Interviewer: The target is an HPF/RaiA family ribosome-associated protein from Devosia, possibly a single domain of it: MTLRVSGKNMDVGDALRGKAQDHFAAVVGKYFDGGYDGHLTLTPDGIGFRADCVVHLDTGATLQASAKGATLPALMKSWRSTSRNACAATTASFGSARAAPMARPMA

The starting nanobody, numbered sequentially along its chain, is: QVQLVETGGGLVQPGGSLKLSCAASGSTSGISFMGWYRQAPGKQRELVATMDKSGNPRSEDSVKGRFTISRDNAKNTVYLQMNSLKPEDTAVYYCNAWDDSEDDEEYWGQGTQVTVSS

Predicted structure:
Amino acid sequence: MTLRVSGKNMDVGDALRGKAQDHFAAVVGKYFDGGYDGHLTLTPDGIGFRADCVVHLDTGATLQASAKGATLPALMKSWRSTSRNACAATTASFGSARAAPMARPMA
Amino acid sequence: QVQLVETGGGLVQPGGSLKLSCAASGSTSGISFMGWYRQAPGKQRELVATMDKSGNPRSEDSVKGRFTISRDNAKNTVYLQMNSLKPEDTAVYYCNAWDDSEDDEEYWGQGTQVTVSS
Repeated sequence: MTLRVSGKNMDVGDALRGKAQDHFAAVVGKYFDGGYDGHLTLTPDGIGFRADCVVHLDTGATLQASAKGATLPALMKSWRSTSRNACAATTASFGSARAAPMARPMA
Repeated sequence: QVQLVETGGGLVQPGGSLKLSCAASGSTSGISFMGWYRQAPGKQRELVATMDKSGNPRSEDSVKGRFTISRDNAKNTVYLQMNSLKPEDTAVYYCNAWDDSEDDEEYWGQGTQVTVSS
């Protein structure tokens, strides 16, 4: 399905929207080959920006990925990281009998 | 490559006004998001005003009604009109720009000092 991308108290451009959608499709596709429907919202928040992302997978699982950043590119970089982690964790939690989760390396 | 240069800072009395400028040069046609930030001594850099992809201005709550961002596309310049200045507005003001077609390419100016003191 799709990830909808919108701004709250700001407008986002087609390039940002497309890049976010492509990133999420690529990341979720590593762990899940079914459909999904979700929404990424970007908003100015205090001294910077916040991203809130909620995605419903066809499996019934819900994925959440939030991020903050001082600038929009810093925010999007952080959101790409949290979305990768959320996909790995959600797939591991929901589909643990069928797929190995992506474990975080020890520090 | 984009270079940003801020000008217009200085020393003003409380209640005074300043207009900051941020001139962009280089490959500027792709810039879609711009913002003004400030950093006071001992504090984190904080967002002050933004101009989004559609050119809509927004000022943060702490400066709303007093500061206005605007853009002159013909000169590749953004401005920050600062009115009713207060001592707590004292900071280095930075311009930021981003081409949202470039993943991590953002640009910062060198900053311009604004000092509000009686």

Designer: Every structure and outcome here comes from prediction, and no affinity is measured.

Interviewer: The first trial is D52N/S54K/N96Y/E106L. What do the original residues touch?

Designer: In CDR2, D52 hydrogen-bonds to the backbone of target D11, and S54 also bonds to that residue. In CDR3, N96 grazes target T71, while E106 hydrogen-bonds to T71 and rests against P73. Predicted affinity falls, and the variant has no reliable pose. Disturbed hydrogen bonds may be responsible, but no substitution can be singled out.

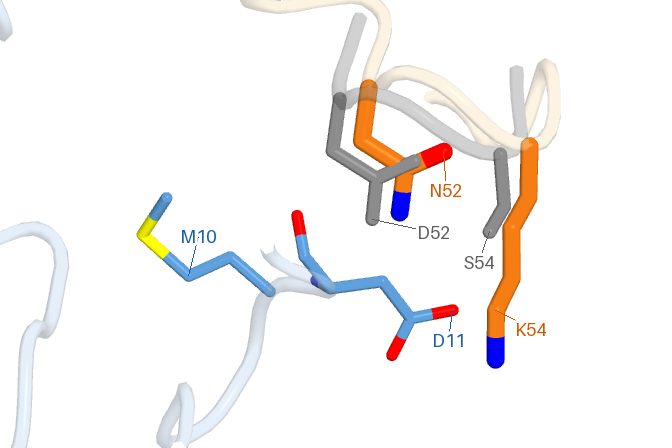
D52N/S54K is overlaid on the parent's pose near target M10 and D11, with old side chains gray, new ones orange and target residues blue. Throughout, dashed lines are the polar contacts of just the one model drawn; the text counts only contacts that most of the models share.

Interviewer: What about D100S alone?

Designer: D100, in CDR3, lies against L16 in a target helix. The modelled interaction gets weaker, with no trustworthy placement. Serine is shorter and uncharged, so aspartate's reach or charge may matter here.

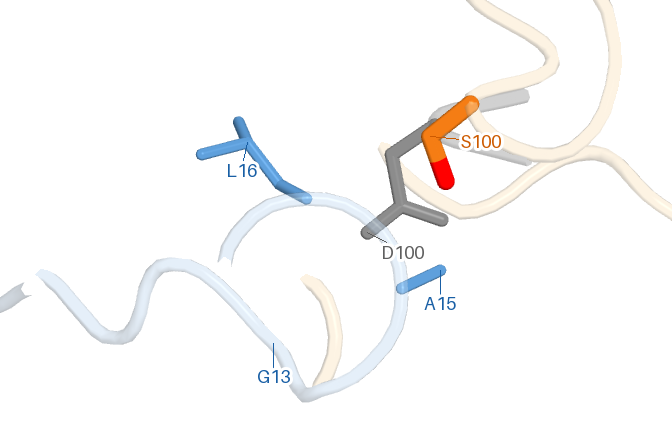
D100S is shown with target G13, A15 and L16.

Interviewer: And K53Q/R58V/W98Y/E106V?

Designer: In CDR2, K53 touches target G13, and R58 touches P44 on a target strand. W98, in CDR3, covers target L16, L72 and P73, and E106 bonds to T71. This scores below the parent sequence, and its docking is uncertain. Valine's side chain cannot make E106's hydrogen bond, which is one possible cause.

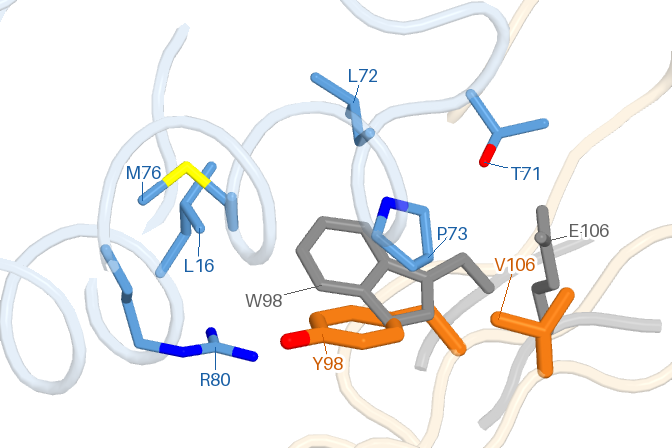
W98Y/E106V is shown with target L16, T71, L72, P73, M76 and R80.

Interviewer: Next is S54R/N96L/W98A/D100T.

Designer: S54 bonds to target D11, N96 skims T71, W98 covers the leucine and proline patch, and D100 meets L16. Predicted affinity drops, and no dependable pose emerges. Alanine would leave that hydrophobic patch largely bare, though the other substitutions may contribute.

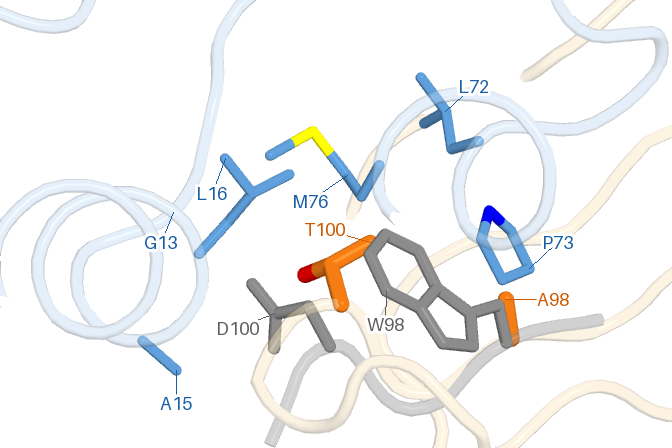
D100T/W98A is overlaid on the parent's pose near target G13, A15, L16, L72, P73 and M76.

Interviewer: How does D52H fare by itself?

Designer: It replaces the aspartate bonded to target D11's backbone. The modelled interaction weakens, and the binder's position becomes uncertain. A bulkier ring may not reproduce that bond's geometry.

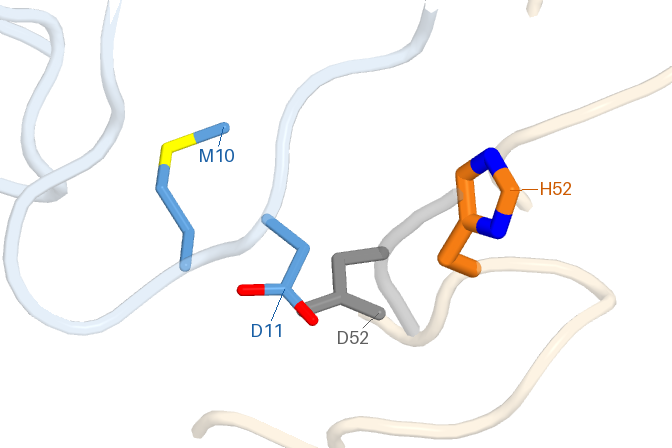
D52H is overlaid on the parent's pose near target M10 and D11.

Interviewer: What happens with N56S/R58L/S101K/D103Y?

Designer: N56, in CDR2, has no consistent partner, and R58 touches target P44. In CDR3, S101's backbone bonds to target K19, and D103 forms a salt bridge with it. The variant scores below the parent sequence, without a credible pose. Removing an acid and adding a lysine near K19 plausibly makes the charges less compatible.

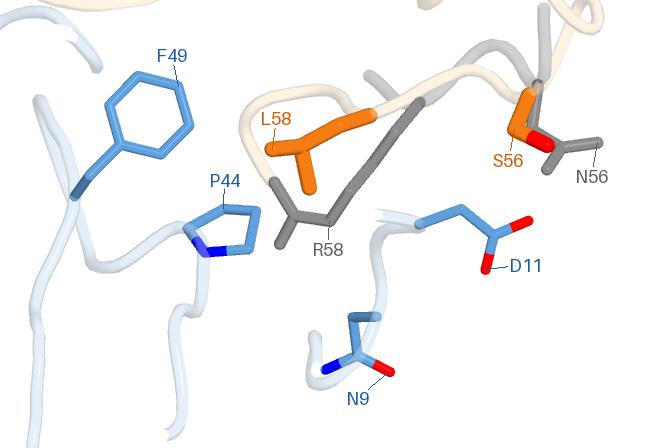
R58L/N56S is overlaid on the parent's pose near target N9, D11, P44 and F49.

Interviewer: And S54V/R58P/E102G/D103T?

Designer: S54 and R58 meet target D11 and P44, while E102 brushes K19 and D103 pairs with its charge. Predicted affinity falls, and the complex is poorly defined. Lost polar contacts could explain it, as could proline and glycine altering the backbone.

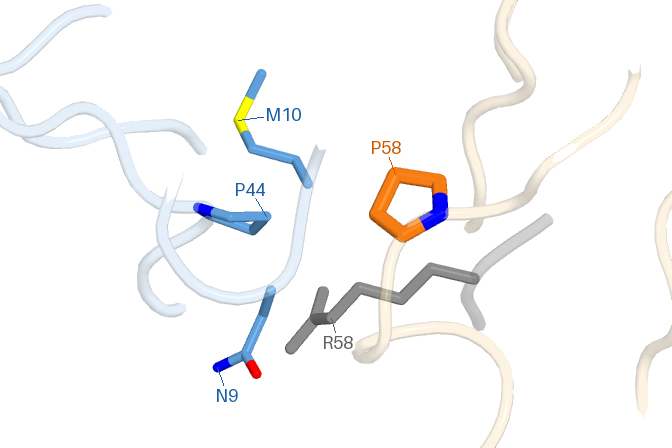
R58P is overlaid on the parent's pose near target N9, M10 and P44.

Interviewer: Now R58Y alone.

Designer: R58 rests against target P44. The modelled interaction gets much stronger, so this becomes the parent sequence. Y58 keeps the P44 contact and adds a hydrogen bond to the backbone of target G46, while binder F33 gains contact with target M10. Tyrosine probably suits the site because its ring can lie against proline while its hydroxyl reaches the neighboring loop.

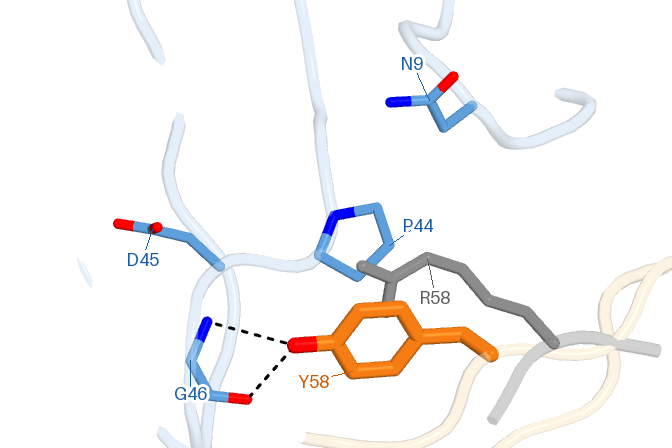
R58Y is shown with target N9, P44, D45 and G46.

Interviewer: From there, what does F33V/Y58H/W98Y/D103N do?

Designer: F33, in CDR1, touches target M10 and L72. Y58 holds P44 and G46, W98 covers the hydrophobic patch, and D103 pairs with K19. Predicted affinity falls sharply. V33 loses M10, H58 keeps P44 but loses the G46 bond, and Y98 retains tryptophan's partners. N103 only grazes K19, which pairs with binder D104 instead. Binder T50, S54 and S101 also lose contacts with target F49, D11 and K19, respectively. The missing G46 bond is a plausible cause among several.

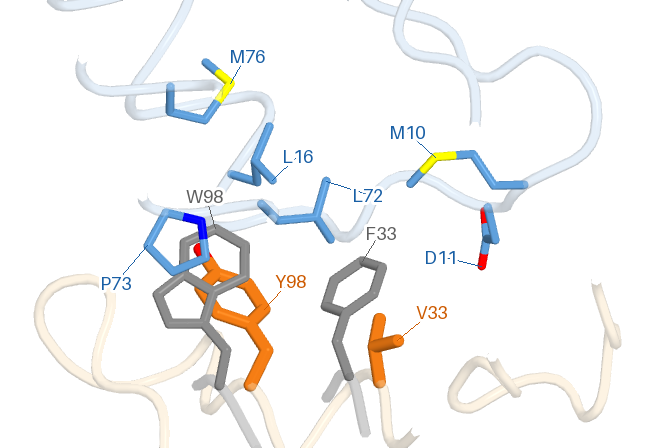
W98Y/F33V is shown with target M10, D11, L16, L72, P73 and M76.

Interviewer: What about F33I/S54N/P57D/W98Y?

Designer: F33 touches target M10 and L72, S54 bonds to D11, and W98 covers L16, L72 and P73. P57, in CDR2, has no regular partner. This scores far above the parent sequence and replaces it.

N54 keeps the D11 bond and Y98 the same patch, while I33 only brushes its partners and D57 grazes target N9. Elsewhere, binder N56 gains a bond to D11, Y58 reaches target D45, and D100 shifts its packing from L16 to G13. Binder T50 and D52 stop packing against F49 and D11, respectively. The loops may settle into a better fit, but no single substitution can take the credit.

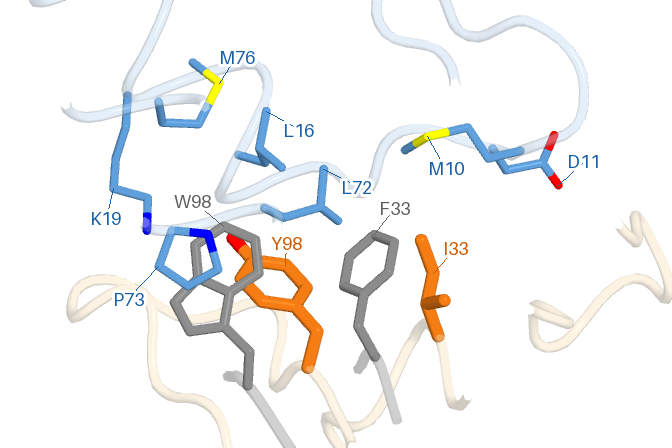
W98Y/F33I is shown with target M10, D11, L16, K19, L72, P73 and M76.

Interviewer: Next comes D52T/Y58R/D100Y/E106I.

Designer: D52 bonds to target D11's backbone, despite their like charges. Y58 engages P44, D45 and G46, D100 bonds to the backbone of D14, A15 and L16, and E106 bonds to T71. The modelled interaction gets much weaker, leaving no reliable arrangement. Each substitution alters a hydrogen-bonding residue, so the losses may accumulate.

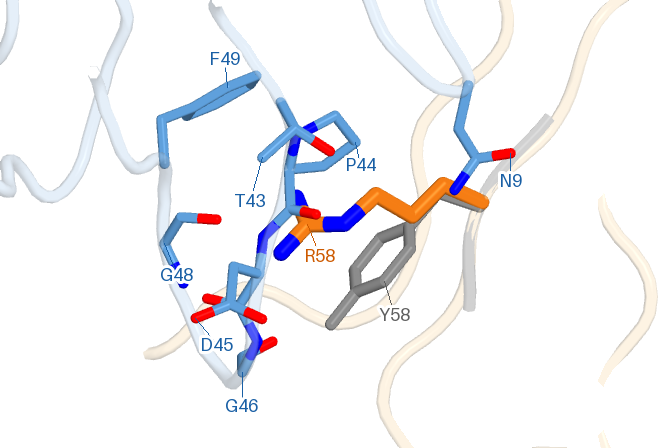
Y58R is overlaid on the parent's pose near target N9, T43, P44, D45, G46, G48 and F49.

Interviewer: And N54S/Y58I/D100F/D104K?

Designer: N54 bonds to target D11, Y58 to G46, and D100 to the backbone from D14 to L16. D104 pairs with target K19 and touches P73. Predicted affinity drops steeply, with no convincing pose. Lysine could repel K19, and neither isoleucine nor phenylalanine offers side-chain hydrogen bonds.

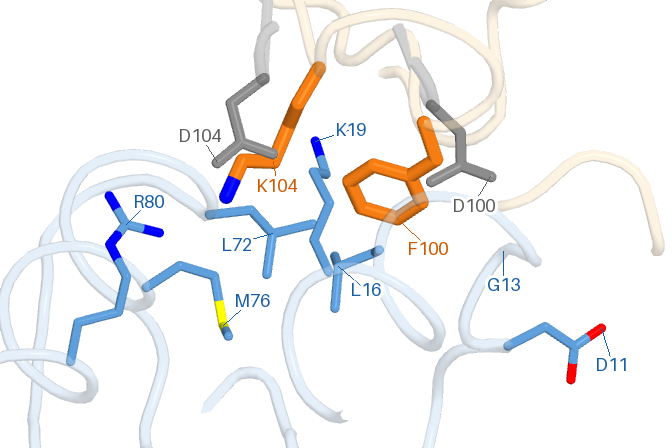
D100F/D104K is overlaid on the parent's pose near target D11, G13, L16, K19, L72, M76 and R80.

Interviewer: How about D52I/N56T/Y58E/E102W?

Designer: D52 and N56 bond to target D11, Y58 spans P44 to G46, and E102's backbone bonds to K19. The variant scores far below the parent sequence and cannot be placed with confidence. It may disrupt the bonds around D11, and glutamate would bring a like charge near target D45.

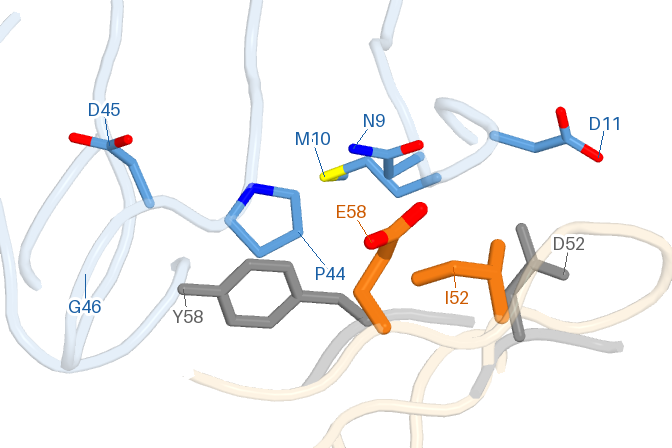
D52I/Y58E is overlaid on the parent's pose near target N9, M10, D11, P44, D45 and G46.

Interviewer: What of I33V/S101R/D104E/E106Q?

Designer: I33 lightly touches target M10 and L72, S101 and D104 engage K19, and E106 meets T71 and P73. Predicted affinity is much lower, and the pose is unresolved. Arginine near K19 may be unfavorable, but the other substitutions are conservative, and the contacts don't settle the cause.

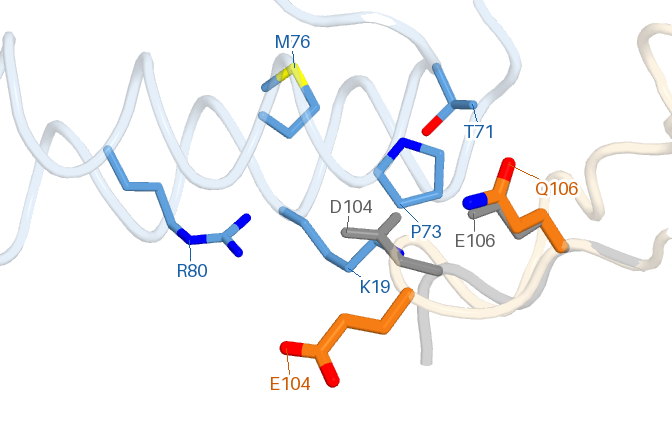
D104E/E106Q is overlaid on the parent's pose near target K19, T71, P73, M76 and R80.

Interviewer: Suppose Y58R is made alone.

Designer: Y58 lies against target P44 and D45 and bonds to G46. Restoring arginine makes the modelled interaction far weaker, with no secure placement. The other substitutions in the parent sequence apparently cannot compensate for losing tyrosine.

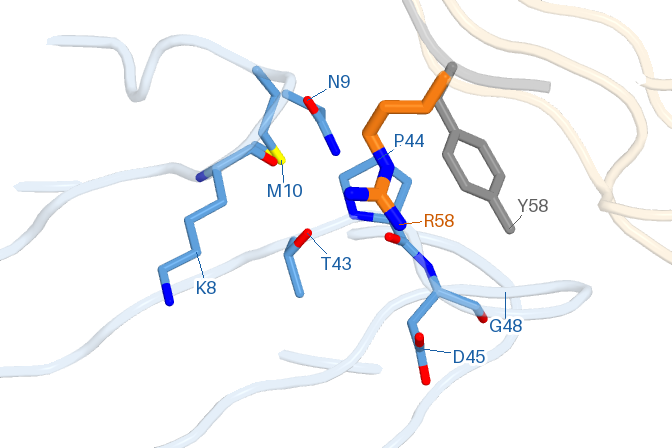
Y58R is overlaid on the parent's pose near target K8, N9, M10, T43, P44, D45 and G48.

Interviewer: And Y58I?

Designer: The same contacts with target P44, D45 and G46 are at stake. It scores far below the parent sequence, again without a dependable pose. Hydrophobicity alone seems insufficient, since isoleucine lacks both the flat ring and the hydroxyl.

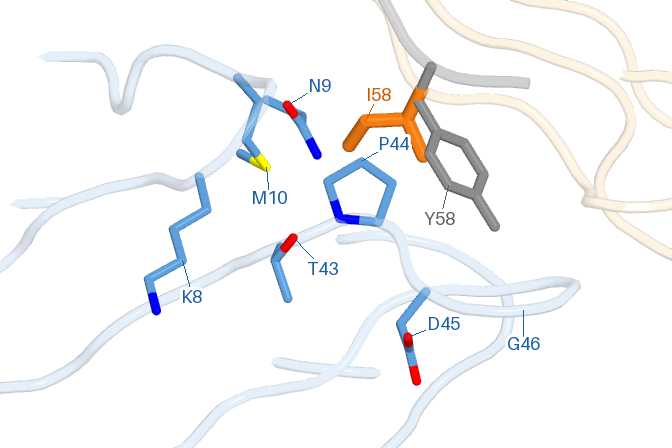
Y58I is overlaid on the parent's pose near target K8, N9, M10, T43, P44, D45 and G46.

Interviewer: What does N54K do?

Designer: N54 touches and hydrogen-bonds to target D11. Predicted affinity is essentially unchanged, and the parent sequence stays. K54 forms a salt bridge with D11, and binder D52's charge no longer sits close to it, but binder N56 loses its bond there. These effects may roughly cancel.

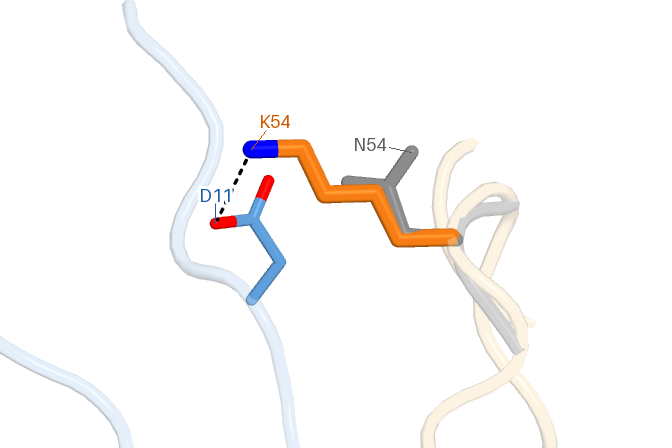
N54K is shown with target D11.

Interviewer: And Y58L/D100Y/E102D/D104Q?

Designer: Y58 bonds to target G46, D100 to the backbone from D14 to L16, and E102's backbone to K19, which also pairs with D104. The modelled interaction weakens greatly, and no reliable complex forms. Losing the hydroxyl at 58 and both aspartates probably removes several anchors together.

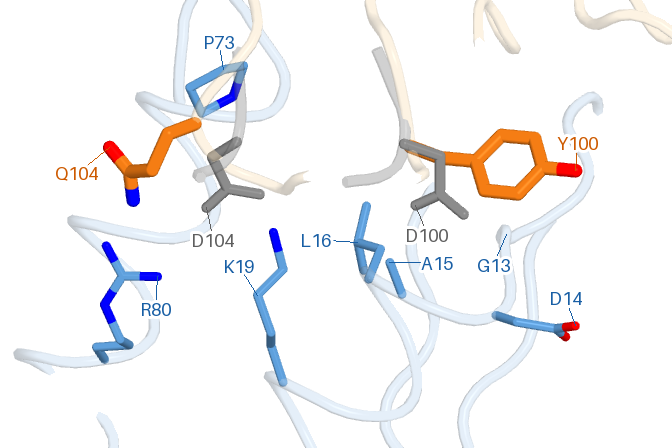
D100Y/D104Q is overlaid on the parent's pose near target G13, D14, A15, L16, K19, P73 and R80.

Interviewer: Which design comes out best overall?

Designer: The one carrying F33I/S54N/P57D/R58Y/W98Y, which scores far above the start and has a confidently predicted interface: QVQLVETGGGLVQPGGSLKLSCAASGSTSGISIMGWYRQAPGKQRELVATMDKNGNDYSEDSVKGRFTISRDNAKNTVYLQMNSLKPEDTAVYYCNAYDDSEDDEEYWGQGTQVTVSS

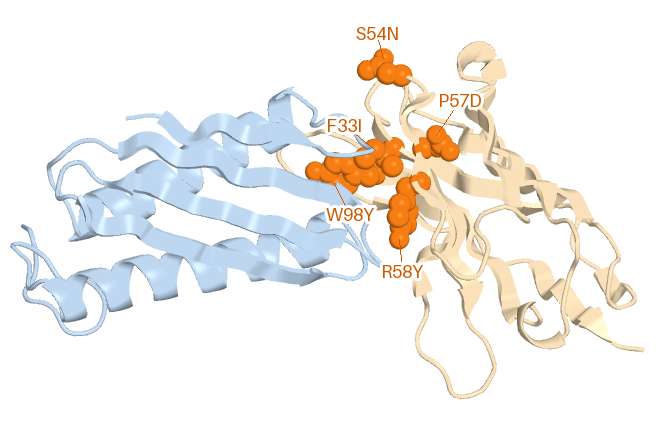
The final complex shows the target in pale blue and the binder in pale orange, with side chains that differ from the start as orange spheres.

Interviewer: What does this target want from a binder?

Designer: The predictions most clearly favor tyrosine at binder position 58, lying against target P44 and D45 and bonding to G46. Around target D11, they favor polar partners: D52, N56, and either asparagine or lysine at 54. An aromatic residue at 98 covers target L16, L72 and P73. D100 bonds to the helical backbone from D14 to L16, D104 complements K19, and E106 bonds to T71, although the last two are only ever changed alongside other residues.

The framework contributes too, though no trial tests it: binder Y37 meets target A70 and T71, W108 touches T71, E46 touches I47, and L47 pairs with I47's backbone while contacting G48 and F49.

The predictions argue against arginine or isoleucine at 58 and, in the starting sequence, histidine at 52 or serine at 100. More tentatively, they disfavor positive charge near target K19 and hydrophobic replacements for the side chains that make hydrogen bonds.